The surface covered by the binder was a patch of helices and loops on a DinB-like domain-containing protein from Bacteroidota, where aromatic side chains lay alongside histidines and charged residues. The binder was a helical miniprotein of 79 residues.

Target sequence: MMRIGRPNLDDAPAWYGYFFDLAPGDDLLEALENSKQYTLELMSTIPAEKEDFAYAEGKWTIKQAFIHLADEERYYAYKAFCYSRQTNVHLEIPMGENYAKDFNVSKRSFKDITDDYLAVRNATIILFKGMSNEMLDFKDFPVTPTYTARSLGWFAVGHNLHHCKLIKEKYLGQ

Starting binder sequence: SEVLKLLLNYIKNDKDIPEAVFDPLSFLNGYAMEDQSDDSDEDKIDKKLVIEILKVIIKNFDGKIKKRAKKILKKVKKN

In silico complex, binder last:
Amino acid sequence: MMRIGRPNLDDAPAWYGYFFDLAPGDDLLEALENSKQYTLELMSTIPAEKEDFAYAEGKWTIKQAFIHLADEERYYAYKAFCYSRQTNVHLEIPMGENYAKDFNVSKRSFKDITDDYLAVRNATIILFKGMSNEMLDFKDFPVTPTYTARSLGWFAVGHNLHHCKLIKEKYLGQ
Amino acid sequence: SEVLKLLLNYIKNDKDIPEAVFDPLSFLNGYAMEDQSDDSDEDKIDKKLVIEILKVIIKNFDGKIKKRAKKILKKVKKN
């Protein structure tokens, strides 16, 4: 079985190194599966009374934090997909306020949010399973900043675990 | 935290290309929208770093990027 090894640090913005350090292991597919299981376990621990609680007006609830996690993965997986297909893509990330402004959260159950995360992560895993090393390491020259599908995959794991850490520390007091 | 120190160093290296700050702005907005207790010394240091990063972006960019950085900064300072 082909391993998807860790990225060259030059194939990502320098600050991504923090996220790579959060993501353990030497195989991306294993890291995606393990971080999936870790996240599902965390979700299963959320008390029902905390699901819709925000600490202050204008802050995210726990539901919104997990919706954000799935939404960001869609963006980074889509960018990885485009690069794996040798497509020069110029995506603007939704800048904050629109992204979190209206999650339709009042109509979404925590189960719906969990199912959404699971579906997104499973699609990401399948996407990377279909990549050759050439696809993983394609980079658009002379585009700055540099990305590859490989670096975006490892970033997605680190980003997932970063948010799990924040949810545990800031919302759950752990 | 380590990520904010890395981000500050990255932004300070004359990154005036809009694509270089889209991910940073999304990350900083996440910081602003999540709980920002400053009960610990680390939390206080993180808040100062976030403010510094945003000020660098405001200095180096115009238009939508500058406007959004200012909005995030206002959210951070309200806490």
């Amino acid at each position: 079985m082909m391993r998807i090894g860790r990225p060259n640090l030059d194939d990502a913005p320098a600050w991504y190194g923090y996220f790579f350090d959060l993501a353990p292991g030497d195989d991306l597919l294993e890291a995606l599966e393990n971080s999936k299981q870790y996240t599902l376990e965390l979700m299963s621990t959320i008390p029902a009374e905390k699901e819709d609680f925000a600490y202050a007006e204008g802050k995210w609830t726990i539901k919104q934090a997990f919706i954000h996690l799935a939404d960001e993965e869609r963006y980074y997986a889509y960018k990885a997909f485009c690069y794996s297909r040798q497509t020069n893509v110029h995506l603007e990330i939704p800048m904050g306020e629109n992204y979190a402004k209206d999650f339709n959260v009042s109509k979404r159950s925590f189960k719906d949010i969990t199912d959404d995360y699971l579906a997104v992560r499973n699609a990401t895993i399948i996407l990377f399973k279909g990549m050759s090393n050439e696809m993983l390491d394609f980079k658009d020259f002379p585009v700055t900043p540099t990305y590859t599908a490989r670096s975006l995959g490892w970033f997605a794991v680190g980003h997932n675990l970063h948010h799990c850490k924040l949810i545990k520390e800031k919302y759950l007091g752990q | 935290s380590e990520v904010l120190k890395l981000l500050l160093n990255y932004i300070k290296n004359d990154k005036d290309i809009p694509e270089a700050v889209f991910d940073p702005l999304s990350f900083l907005n996440g910081y602003a929208m999540e709980d920002q207790s400053d009960d610990s010394d680390e939390d206080k240091i993180d808040k100062k770093l976030v403010i510094e990063i945003l000020k660098v972006i405001i200095k180096n960019f115009d238009g939508k990027i500058k406007k959004r950085a200012k909005k995030i900064l206002k959210k951070v300072k309200k806490n």

In the starting design, binder helix 1 rested against the target's aromatic patch of W15, Y18 and F19. Helix 2 reached from there to target W60 and H163, and helix 4 met target M95 and E97. All structures and outcomes described here were computed rather than measured, and real binding may differ. Each mutant was made from, and compared with, the best design up to that point, called the template.

## Mutant 1: position 79

The first mutation modeled was N to E at position 79, and it appeared to impair binding severely. Binder N79, the last residue of the chain, had only grazed target K59. A glutamate might have been expected to suit a nearby lysine, but the mutant could not be placed reliably on the target, and so slight an original contact did not explain the loss.

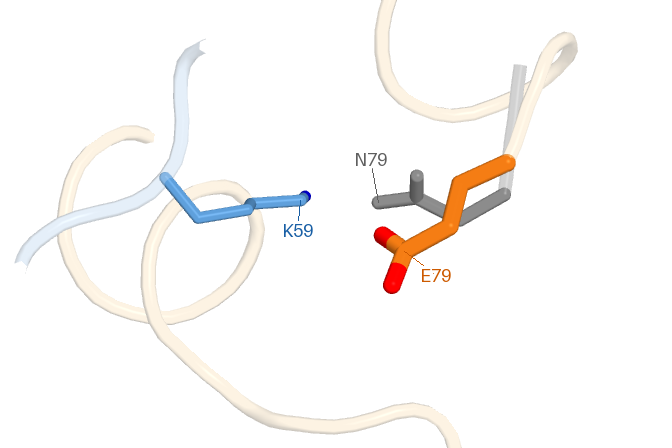
N to E at position 79, overlaid on the template's pose near target K59, with the old side chain gray, the new one orange and target residues blue. Each close-up shows one of several predicted models, with close polar atoms joined by dashes; the description keeps to bonds found in a majority of the models.

## Mutant 2: position 23

With D to E at position 23, predicted binding was weaker than the template's. Binder D23, in helix 2, had lain against target W15 and Y76 and hydrogen-bonded to Y16 and Y147. Glutamate kept those bonds and added a hydrogen bond to target W15 and a salt bridge to target K79, while binder E19 lost its packing against target H90. The added contacts brought no net benefit, perhaps because the longer side chain fitted this aromatic site less comfortably.

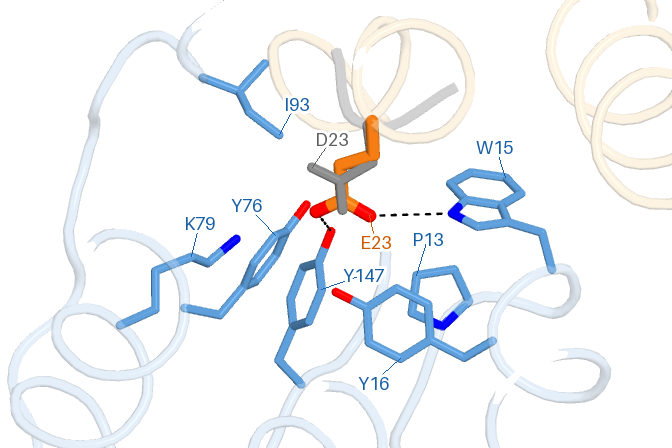
D to E at position 23, among target W15, Y16, Y76, K79 and Y147.

## Mutant 3: positions 20 and 33

This mutant combined A to M at position 20 with M to F at position 33, and its computed binding fell below the template's. Both lay in helix 2. Binder M20 packed against target P145 and Y147, where alanine had only brushed P145. Binder F33 preserved methionine's packing and backbone hydrogen bond with target W60 but lost the contact with K59. Either larger side chain could have been responsible.

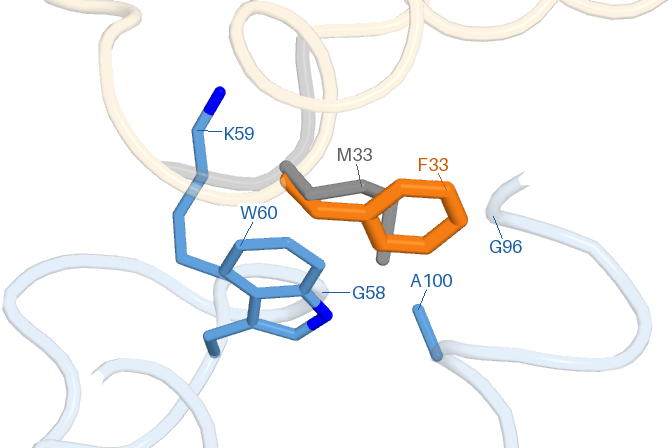
M to F at position 33, beside target G58, K59 and W60.

## Mutant 4: position 3

Modeling V to D at position 3 indicated a large loss of binding. Binder V3, in helix 1, had nestled against target W15, Y18 and F19, and the mutant had no dependable bound arrangement. The likely cause was the cost of stripping water from a carboxylate to set it against aromatic rings.

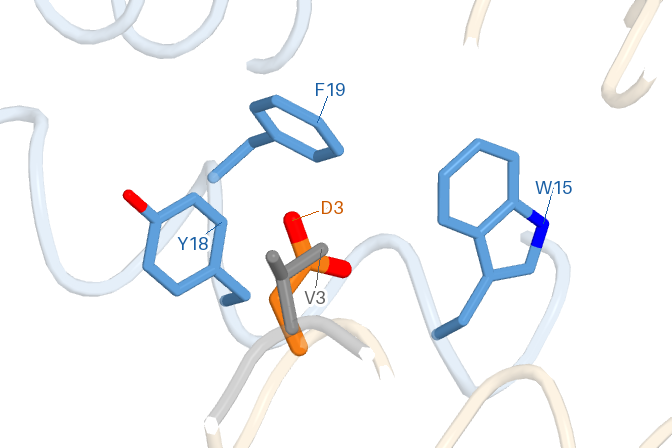
V to D at position 3, overlaid on the template's pose by target W15, Y18 and F19.

## Mutant 5: positions 7 and 35

With L to R at position 7 and D to E at position 35, binding was predicted to be far weaker. Binder L7, in helix 1, had leaned on target W15, whereas D35, in helix 2, had scarcely reached target Y55 and K170. The mutant's placement was uncertain. A charge introduced at the aromatic patch was a plausible cause, although the mutations were not separated.

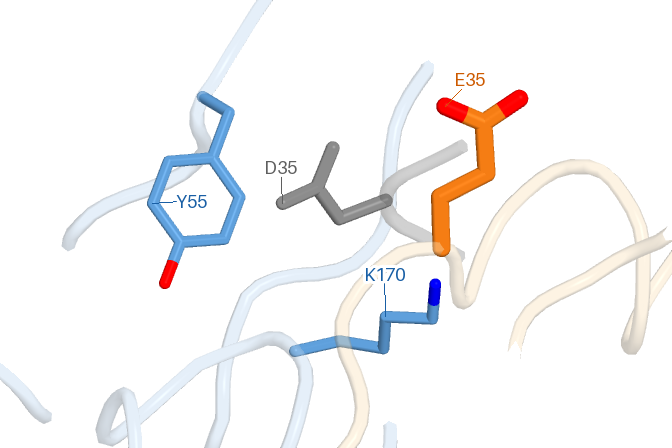
D to E at position 35, overlaid on the template's pose near target Y55 and K170.

## Mutant 6: position 26

The mutation assessed here was S to K at position 26, and its predicted binding was weaker than the template's. Binder S26, in helix 2, had hydrogen-bonded to target E72 and touched I93. Lysine formed a salt bridge with target E72, bonded to Y76 and extended to M95, but binder F22 lost contact with target E92. The site seemed to suit a small polar group better than a long one, even of complementary charge.

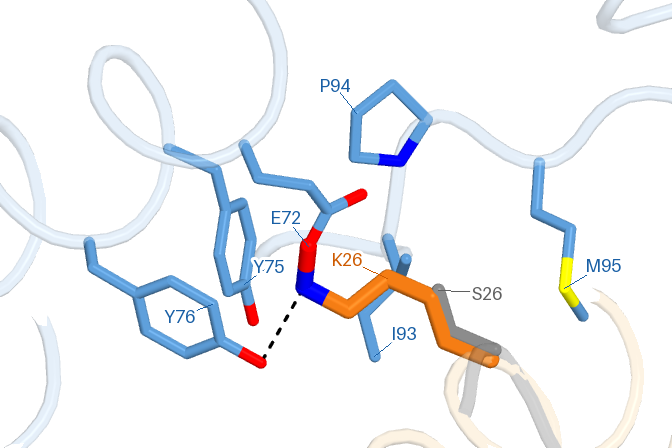
S to K at position 26, with target E72, Y76, I93 and M95.

## Mutant 7: position 16

When D to G at position 16 was modeled, it appeared to enhance binding. Neither residue, in the binder loop between helices 1 and 2, made a persistent contact with the target, so the contacts gave no explanation. Glycine may have eased the turn through its wider range of backbone angles, or removed an unhelpful charge. This mutant replaced the starting design as the template.

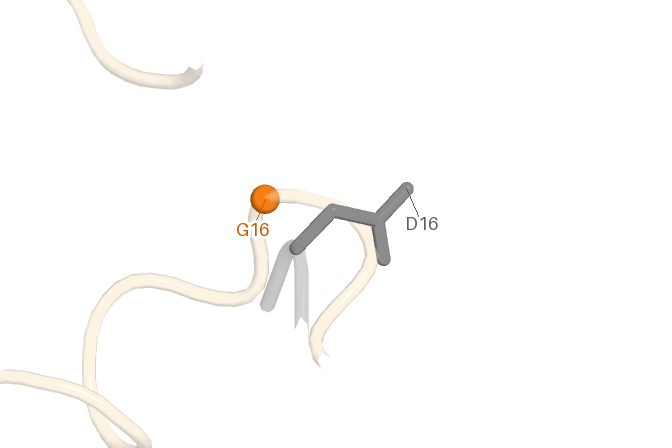
D to G at position 16, with no target residue near enough to be drawn.

## Mutant 8: position 34

With E to P at position 34, computed binding was much weaker than the template's. Binder E34, in helix 2, had packed among target W60, H163, L166 and Y171, hydrogen-bonding to H163 and, through its backbone, to Y55. Proline instead touched target E57 and G58. Hydrogen bonds from binder D23 to target Y147 and from binder S26 to target E72 also disappeared. Proline lacks an amide hydrogen and constrains the backbone, so it probably distorted the helix end and shifted the wider interface.

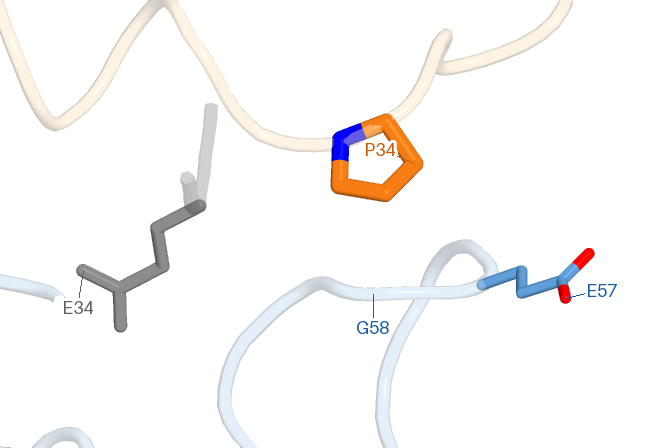
E to P at position 34, with the template overlaid on the mutant's pose near target E57 and G58.

## Mutant 9: position 36

For the mutant carrying Q to D at position 36, expected binding was weaker than the template's. Binder Q36, in the loop after helix 2, had made only glancing contact with target Y55 and K59. Aspartate gained a salt bridge to K59, but binder E34 stopped packing against target H163. The new ion pair may have been bought at the expense of the neighboring fit.

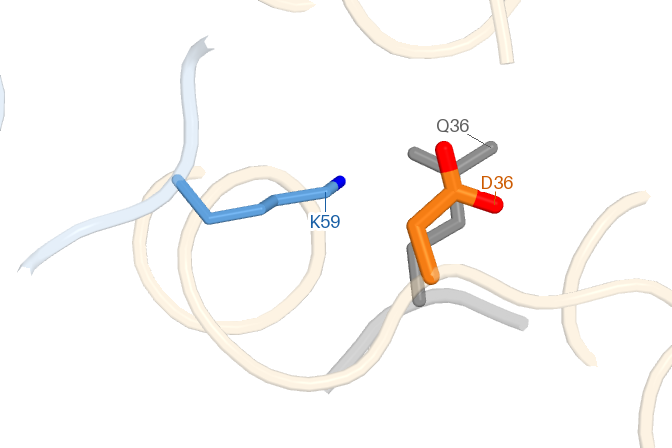
Q to D at position 36, beside target K59.

## Mutant 10: position 35

The mutation modeled in this case was D to S at position 35, and it seemed to leave binding essentially unchanged. Binder D35 had rested on target L166 and made a backbone hydrogen bond to K170, whereas serine hardly touched either. Binder F22 and E34 also lost some packing. A new backbone bond from binder I17 to target T144 and a salt bridge from binder D43 to target K170 may have compensated. The mutation was not kept.

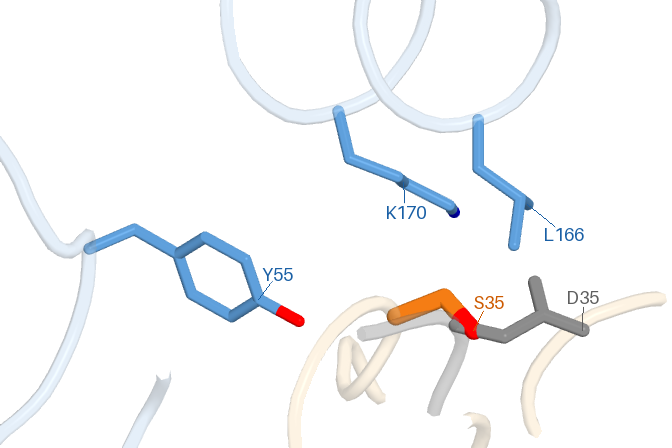
D to S at position 35, near target Y55, L166 and K170.

## Mutant 11: positions 19 and 20

With E to D at position 19 and A to M at position 20, predicted binding dropped sharply. Early in helix 2, binder E19 had hydrogen-bonded to target H90, and A20 had sat against target P145. No trustworthy pose emerged for the mutant. Aspartate may have been too short or methionine too bulky; both mutants containing M20 fared poorly, but neither isolated it.

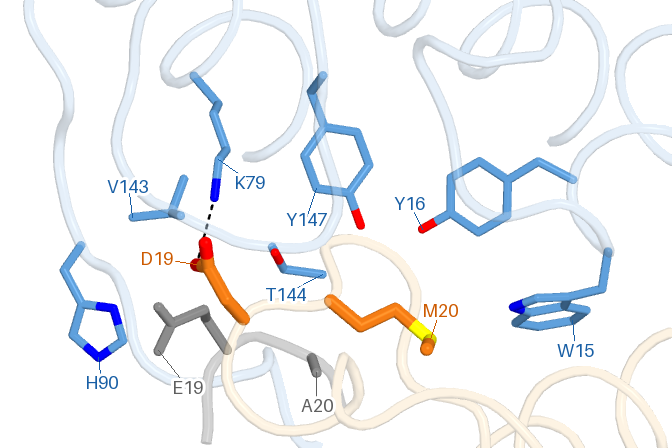
E to D at position 19 and A to M at position 20, with target H90, V143, T144 and Y147.

## Mutant 12: positions 75 and 79

This mutant paired K to P at position 75 with N to W at position 79, and its modeled binding was weaker than the template's. Binder P75 lost lysine's marginal contact with target E97, while the terminal tryptophan packed against target K59, which asparagine had only skimmed. Proline may have disrupted helix 4, though a cost from the tryptophan could not be excluded.

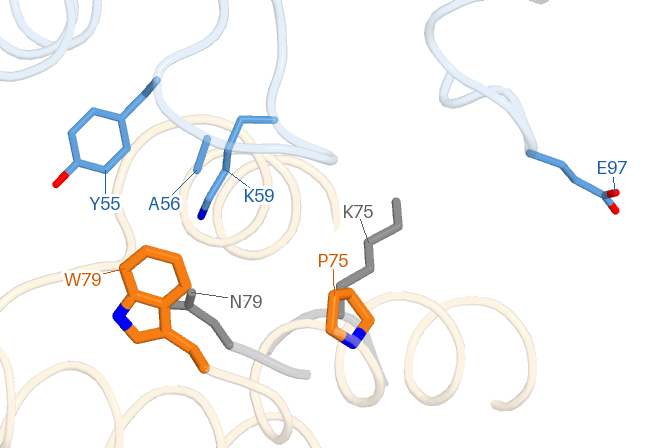
K to P at position 75 and N to W at position 79, with target Y55, A56, K59 and E97.

## Mutant 13: positions 30 and 35

Modeled together, G to D at position 30 and D to E at position 35 appeared to strengthen binding. Binder G30, in helix 2, had scarcely met target W60. Aspartate packed against target W60, H68 and H163 and hydrogen-bonded to both histidines, despite approaching the like charge of E72. Binder E35 kept the contacts of D35, and the backbone of Q36 gained a bond to target K59. Histidines can donate hydrogen bonds to a carboxylate, which offered a plausible explanation, but neither mutation could be credited alone. Both passed into the template.

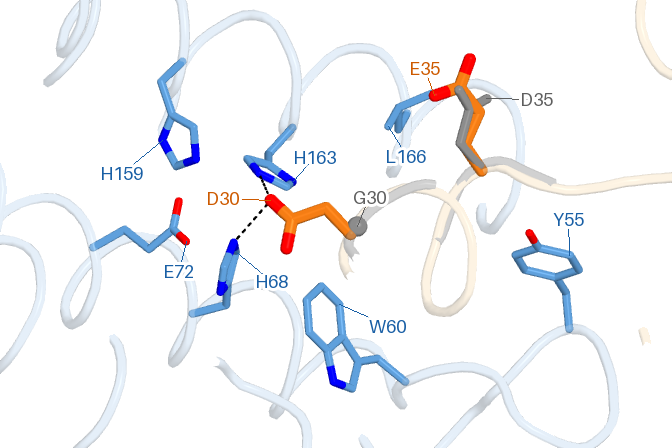
G to D at position 30 and D to E at position 35, with target W60, H68, E72, H163 and L166.

## Mutant 14: position 34

With E to K at position 34, computed binding was weaker than the template's. Lysine retained the hydrogen bonds to target Y55 and H163 and the packing against W60, but exchanged contact with L166 for packing against A65 and H163. Bonds from binder D23 to target Y76 and from binder Q36 to target K59 were lost, although other contacts formed. The site apparently preferred an acid, while tolerating lysine better than proline.

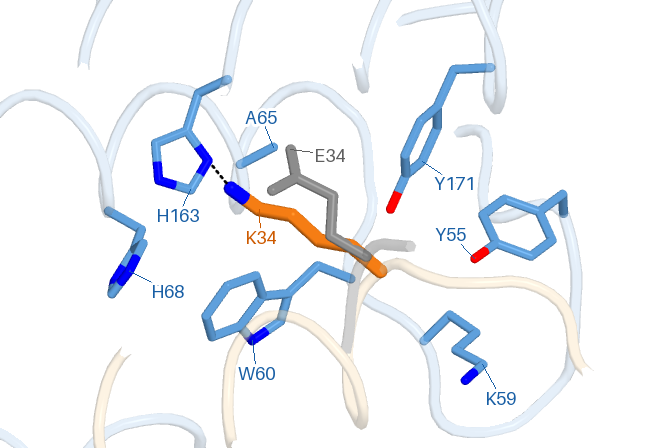
E to K at position 34, among target Y55, W60, A65 and H163.

## Mutant 15: position 23

The mutation examined here was D to V at position 23, and its predicted binding lay far below the template's. In this template, binder D23 packed against target W15 and Y16 and hydrogen-bonded to Y16 and Y76. Valine kept only the W15 contact. Together with the milder loss for glutamate, this suggested that the tyrosine hydroxyls needed a polar partner, preferably a short one.

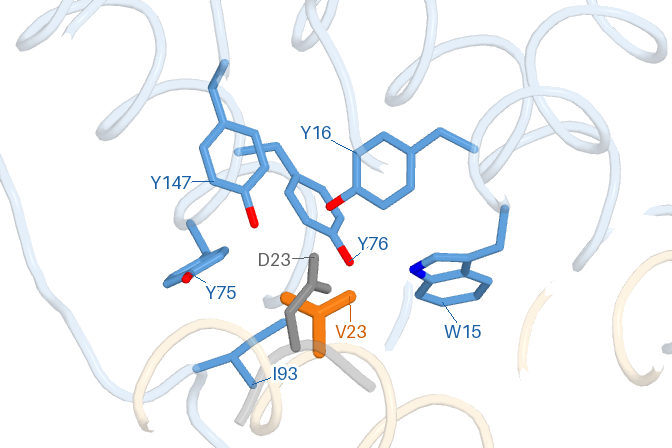
D to V at position 23, among target W15, Y16, Y76 and Y147.

## Mutant 16: positions 6 and 15

In the model, L to I at position 6 with K to I at position 15 left binding about the same. Binder I6, in helix 1, maintained leucine's contact with target W15 and added A14. In the following loop, binder I15 lost lysine's faint contact with target T144, while the backbone of binder G16 bonded to that threonine. The conserved hydrophobic character at position 6 may explain the tolerance. Neither mutation was carried forward.

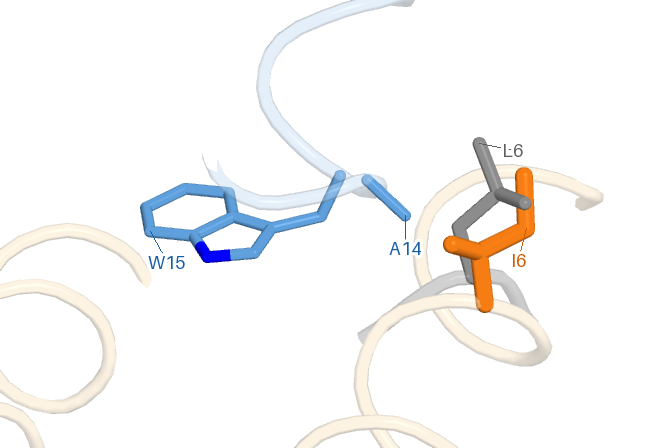
L to I at position 6, beside target A14 and W15.

## Mutant 17: position 14

With D to F at position 14, predicted binding was stronger than the template's. Binder D14, in the loop after helix 1, had hydrogen-bonded to target T144. Phenylalanine gave up that bond and lay against target P145. Aromatic rings pack well on proline, and that contact was probably worth more than a hydrogen bond in competition with water. The mutation was retained.

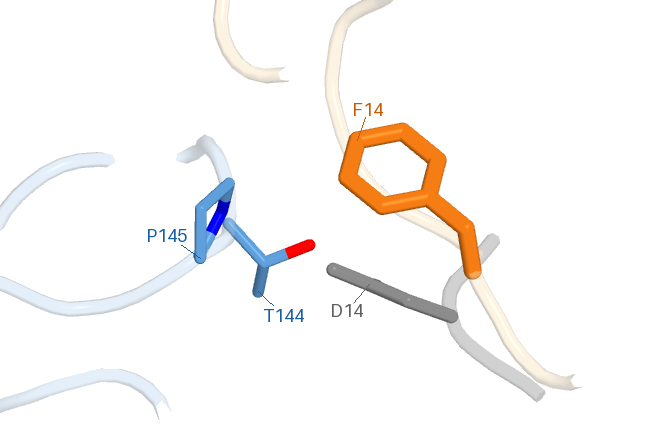
D to F at position 14, beside target T144 and P145.

## The resulting design

Mutant 17 was the best design overall, with far better predicted binding than the start and a confidently modeled interface. It carried D to F at position 14, D to G at position 16, G to D at position 30 and D to E at position 35.

Final binder sequence: SEVLKLLLNYIKNFKGIPEAVFDPLSFLNDYAMEEQSDDSDEDKIDKKLVIEILKVIIKNFDGKIKKRAKKILKKVKKN

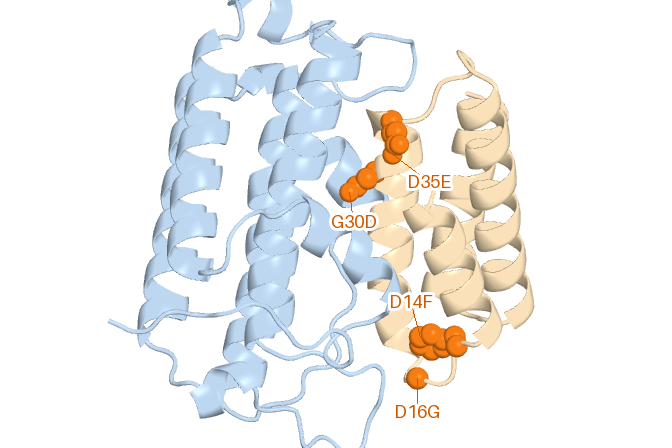
The final complex, with the target pale blue, the binder pale orange and the side chains that differ from the start shown as orange spheres.

The predictions favored a binder with nonpolar or aromatic side chains at positions 3, 6, 7 and 10, covering the patch around target W15, and an aromatic ring at position 14 against target P145, with glycine nearby at 16. Along helix 2 they favored polar groups of a particular reach: aspartate at 23 for the target's tyrosines, serine at 26 for target E72, and glutamate at 34 beside target W60 and H163. Aspartate at 30, facing target H68 and H163, was favored in combination with glutamate at 35.

The predictions argued against charge on the aromatic patch, proline in the binder's helices, a nonpolar residue at 23, longer side chains at 23 and 26, lysine at 34, and acids at 36 and 79. New salt bridges from positions 23, 26 and 36 each accompanied weaker predicted binding, which suggested that fit mattered more on this surface than charge pairing alone.